# Recognition of a 4Fe-4S cluster-binding protein by a minibinder

A phenylalanine projecting from a loop marked the site on the target, a 4Fe-4S cluster-binding domain-containing protein from Pseudomonadota. Against its ring lay the third helix of an 81-residue minibinder.

Target sequence: MKCYNCDVVLNDVPGEISLAFAIAGCQLGCRGCFWQSLQAASVYELSDELFVEKLMHVRDFISCVLFYGGEWQLTELVSKLKIAHEQGLKTCLYTGRQFISDKICQHLDFIKTGAYREDLGGLTSPITNQRLTSLVTGEDLTHLFQHVLPISGRRAV

Starting binder: MSRRKELKKQFREALRKHHPVLTRRGRLDRDELREAVELAAEEVKDEFAGIGDEEDQEEFVDELEELIAEFLEAIDEAVLR

The two are predicted to dock like this:
């Protein structure tokens, strides 16, 4: 699966310190979507071997692995979600879809659903169409984005 | 002994309260990350305040600073291509 970058994020999965991977190849075409601005960006192949290598650098400091996209590559995504769980890490997917395959969901602890809509805003918008859900408890966690958060650099995802 | 493990746990918990955002192109904003680390470090120091003597306090601060350096270095290594 092609990847733009990875980084450590502190707020995209509330209560977790996450290693986040931005996956290329999204075809939703959302206006104002951050991933549309990355169309010309260089990418690299994120193999399971490279994924493990990056994970091991930060393993002691993180609690979660987050994917921005990648559900269109089910087998490769599921393989990495299983690796994260084997390492004792939680997993999260940000998708523009409302629903995804149960084959992916069974390996997720959290999911953000809903395409980015410029008129509704992202997860911090009080009128957002997006939802963050715990797949372990079934709880809607979206309200956790309505509290005091730094606004600077928040992605439209 | 698990003193370093406990310090690491305390630091991670404090960091979860102070969260920077990703920069454009997915790199961390180093100033925002540094600010979150500084706030987390202050919180951890407050939890150790008054525990032990002055030498114990200096040792805790030194261990915390080493942990922070390890954290930042680990992030730099993980984000390299």

Binder residues L67, F71 and A74 gathered around that phenylalanine, target F61, while helix 1 and the following loop reached target L10, N11 and I17. All structures and binding effects here were predicted by a model, and experiments might show otherwise. Each mutant of the binder was compared with the template, the best design up to that point.

## Mutant 1

R16Y with A78D was predicted to impair binding. In the template, R16 of helix 1 hydrogen-bonded to the backbone of target G15, and the backbone of A78, in helix 3, to target K54. The mutant could not be placed reliably, leaving the cause unresolved.

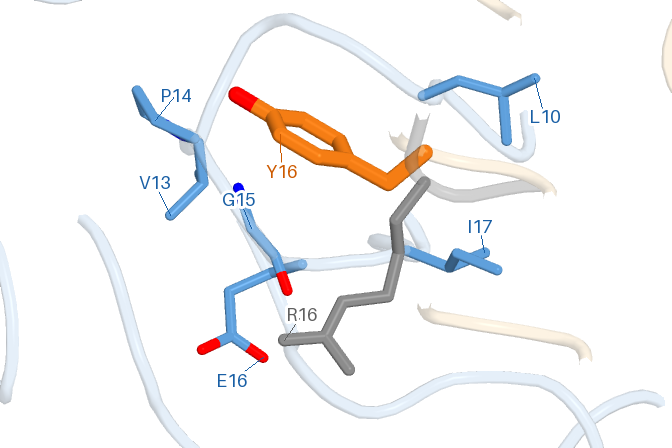
R16Y near target G15 and I17, with the old side chain gray, the new one orange and target residues blue. These views use one predicted model apiece and draw its polar contacts as dashes; some don't hold up in repeat predictions, and the text doesn't count them.

## Mutant 2

L22Q and E32D were predicted to be neutral together. Loop residue L22 had only grazed target R155, whereas glutamine met target N11 and V148 and hydrogen-bonded to target R154, without evident benefit. Position 32, in helix 2, made no lasting contact in either form.

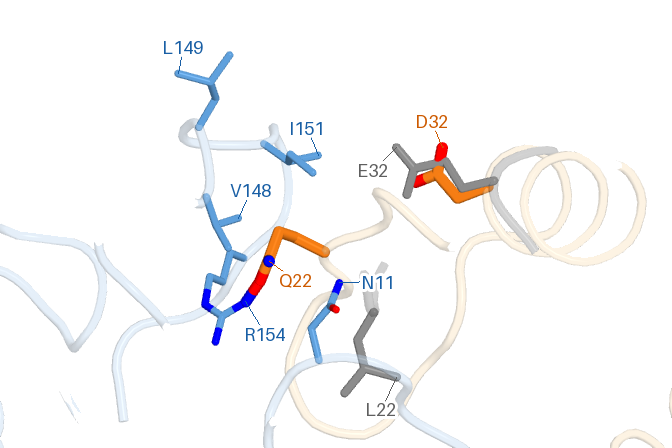
L22Q and E32D with target N11, V148 and R154, the old binder superposed on the new pose.

## Mutant 3

Predicted affinity was far lower with F71W and I75L. In helix 3, F71 had rested on target F61 and I75 on target V8. No dependable complex emerged, suggesting that at least one position required a particular shape as well as hydrophobicity.

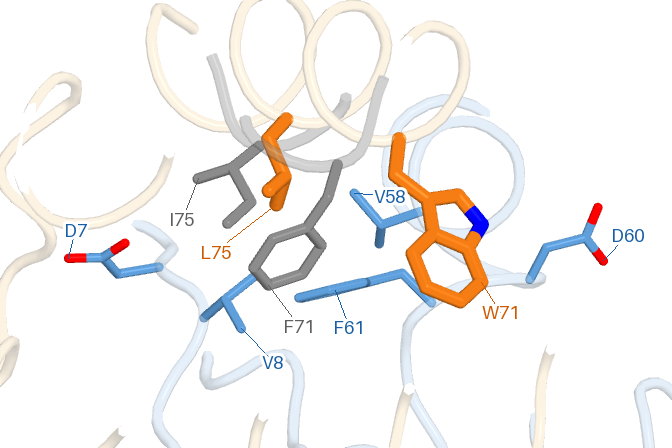
F71W and I75L beside target V8, V58 and F61.

## Mutant 4

H19N with G26W left predicted affinity about the same. In the loop, asparagine kept histidine's contact with target N11 but lost target L10, while tryptophan reached target F34 and Y68. Despite new hydrogen bonds elsewhere, the starting design remained the template.

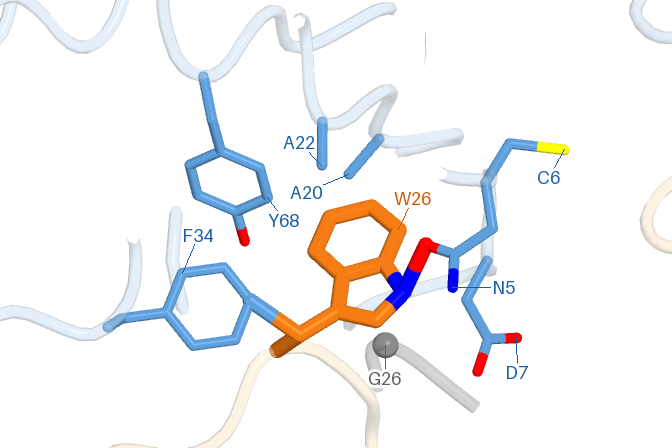
G26W near target F34 and Y68.

## Mutant 5

A36V plus A78F was less likely to bind, by the model. A36, in helix 2, had brushed target L10, and A78 had adjoined target K54. Phenylalanine may have been too bulky there, although the mutant's placement was too uncertain to tell.

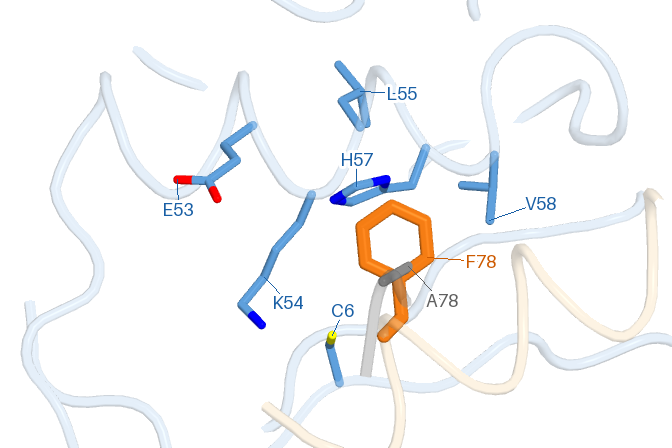
A78F near target K54, H57 and V58, the mutant superposed on the template's pose.

## Mutant 6

R25H and E77R were predicted to improve binding greatly, and this mutant became the template. Where R25 had skimmed target F34 and R155, histidine lay against the rings of target F34 and W35. Position 77, in helix 3, stayed on target H57.

The binder also shifted: the backbones of its R16 and H19 gained hydrogen bonds to target N11, while its K8 lost a salt bridge to target D60. Removing a positive charge near target R155 may have helped, but neither mutation was tested alone.

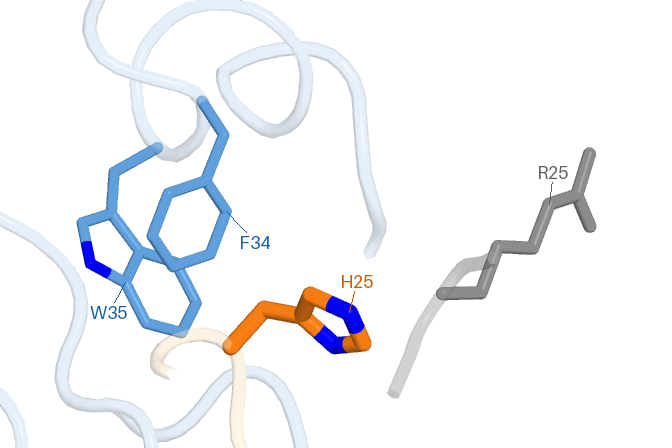
R25H with target F34 and W35, the old binder superposed on the new pose.

## Mutant 7

V21T with A78W was predicted to be strongly deleterious. Loop residue V21 had touched target L149, and A78 had fitted against target V58. As with aspartate and phenylalanine at 78, no reliable arrangement was found, hinting at limited room, though another mutation accompanied each.

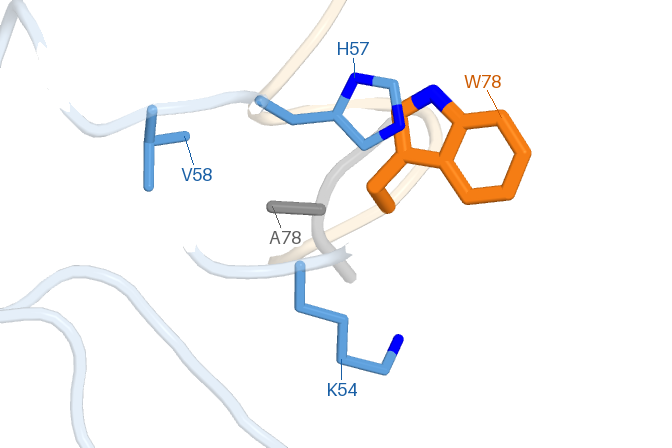
A78W beside target K54, H57 and V58.

## Mutant 8

With R12K and H19S, predicted affinity was higher, and both were carried forward. In helix 1, lysine retained contact with target I17 but hydrogen-bonded to the target backbone at F61 instead of D60. Serine preserved histidine's contacts with target L10 and N11.

Nearby, binder P20, V21 and L22 gained contacts with target N11, F145 and Y94, respectively. One or both smaller side chains may have let the loop settle closer.

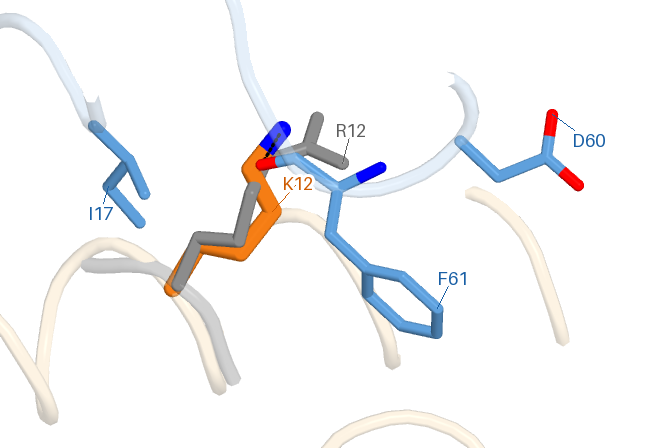
R12K with target I17, D60 and F61.

## Mutant 9

T23K and H25I were predicted to impair binding severely. Loop residue T23 had touched target V9 and hydrogen-bonded to target D12 through both backbone and side chain. Lysine lost these contacts, and the binder shifted, taking position 25 from target F34 toward target L123 and F145.

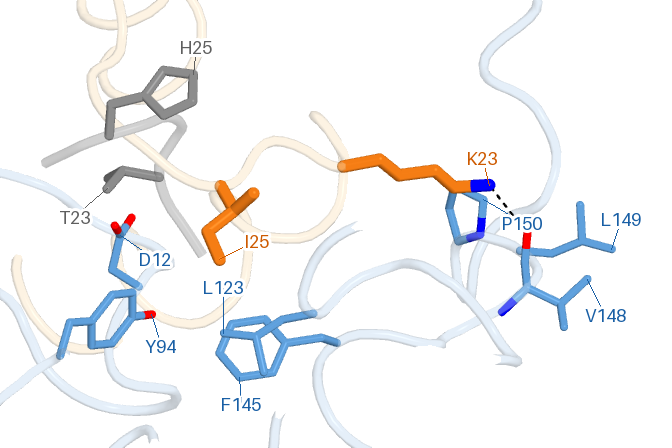
T23K and H25I with target D12, L123 and F145, the old binder superposed on the new pose.

## Mutant 10

Pairing T23K with R24K gave much lower predicted affinity. Neither lysine held a stable contact with the target. Since R24 had merely sat near the like charge of target R155, losing threonine's bonds to target D12 seemed the likelier cause.

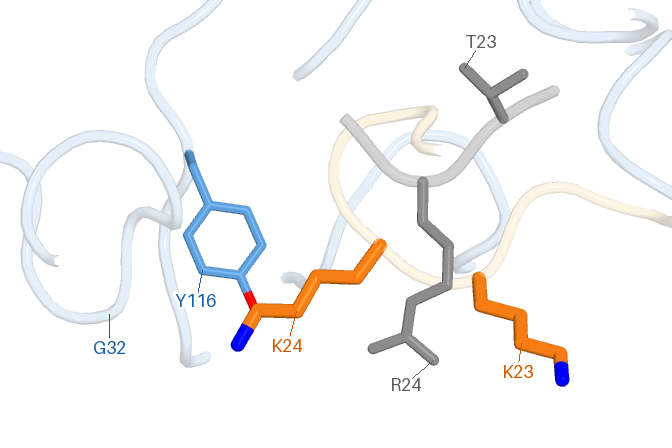
T23K and R24K with target G32 and Y116, the old binder superposed on the new pose.

## Mutant 11

L15M with T23K was far less likely to bind, by the model. Methionine in helix 1 kept leucine's contact with target L10, but K23 was again disengaged. A long, positive side chain apparently could not replace a short hydroxyl-bearing one, even beside the acidic target D12.

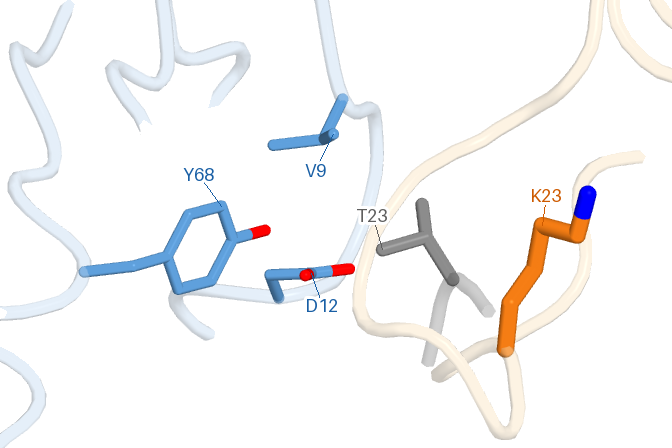
T23K near target V9 and D12.

## Mutant 12

H25I plus E59L was predicted to be highly deleterious. Isoleucine kept target F34 and added target W35 and Y68, while position 59, in helix 3, stayed out of the interface. These contacts did not explain the loss.

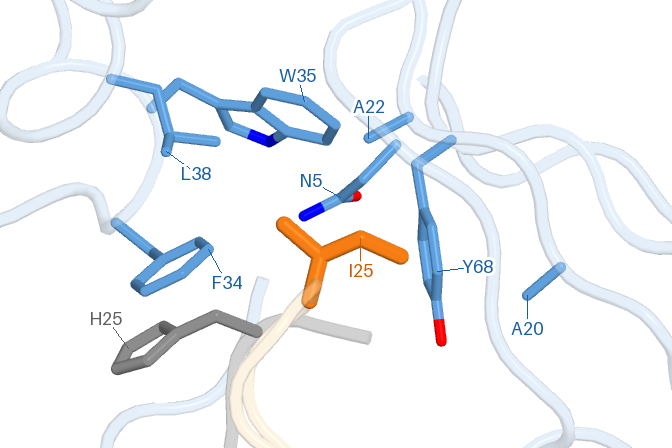
H25I among target F34, W35 and Y68.

## Mutant 13

H25G and E70D were predicted to be roughly neutral and were not retained. Glycine gave up most contact with target F34, and position 70, in helix 3, still only grazed target F61. The histidine ring therefore appeared dispensable.

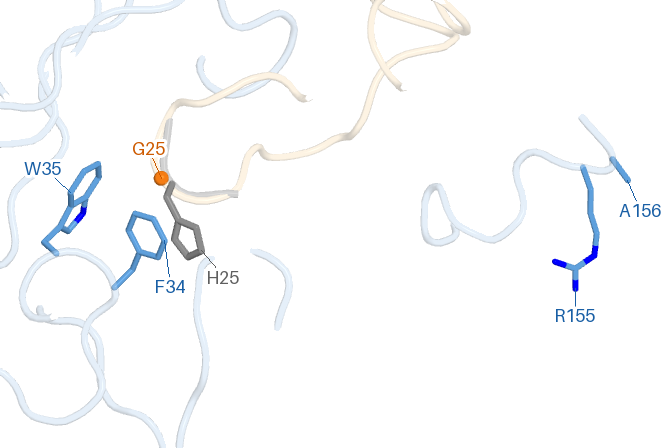
H25G near target F34 and W35.

## Mutant 14

Predicted affinity fell sharply with L28V and R30I. At the loop's end, valine touched target V9 instead of L10 and lacked leucine's backbone hydrogen bond to target D7. Isoleucine removed the salt bridge from helix 2 to that same aspartate, so either mutation could have been responsible.

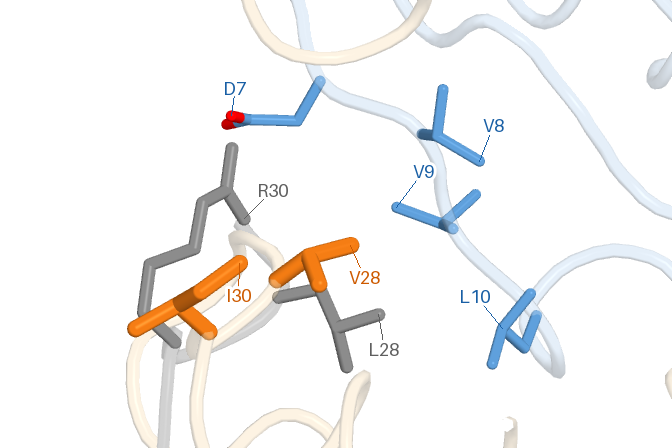
L28V and R30I along target D7, V9 and L10.

## Mutant 15

R16T with V21Q was predicted to impair binding. Threonine kept target G15 and I17 but lost arginine's contacts with target L10 and N11. Glutamine exchanged packing against target F145 for a backbone hydrogen bond to target N11, perhaps poor compensation for the nonpolar contact lost.

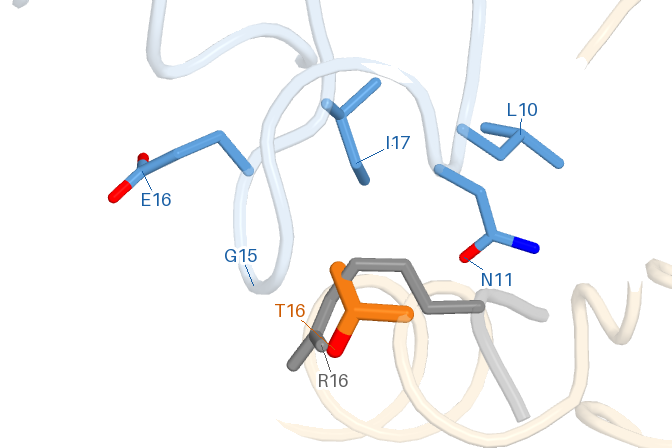
R16T beside target L10, N11, G15 and I17.

## Mutant 16

L28Y and I75V made binding much less likely, by the model. Both positions kept their packing partners, target L10 and V8 respectively, but tyrosine lacked the backbone hydrogen bond to target D7. Its bulk may have displaced the loop, since binder V21 also left target F145, though I75V could have contributed.

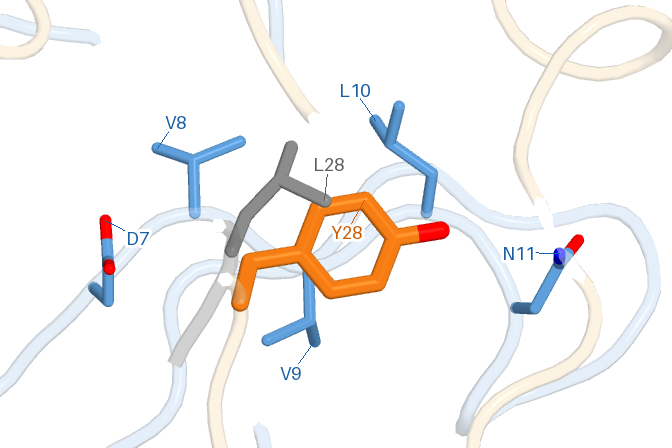
L28Y along target D7, V8 and L10.

## What the target wants from a binder

The best design was mutant 8, carrying R12K, H19S, R25H and E77R. Its predicted affinity was far higher than the starting binder's, and its interface was modelled with confidence.

Final binder: MSRRKELKKQFKEALRKHSPVLTRHGRLDRDELREAVELAAEEVKDEFAGIGDEEDQEEFVDELEELIAEFLEAIDRAVLR

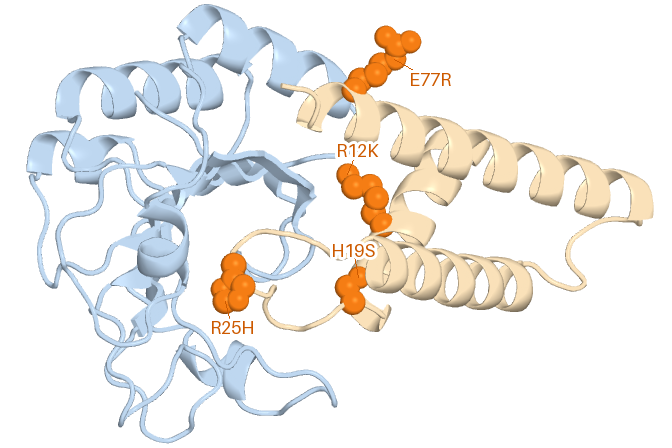
The final complex, with the target pale blue, the binder pale orange and side chains that differ from the start as orange spheres.

The predictions favored a binder loop fitted closely along target residues D7 to D12. That meant a short hydroxyl side chain at 23 for target D12, leucine at 28 and arginine at 30 for target D7, and backbone hydrogen bonds from R16, S19 and P20 to target N11. Nonpolar binder residues supplied the packing: V21 and L22 on target F145, L67, F71 and A74 on target F61, and I75 on target V8.

The model also preferred H25 with R77, and K12 with S19, although glycine was tolerated at 25. It disfavored designs with lysine at 23, isoleucine at 25, larger residues at 78, or replacements of R16, L28 or I75. Because mutations came in pairs, each preference at a single position remained an inference.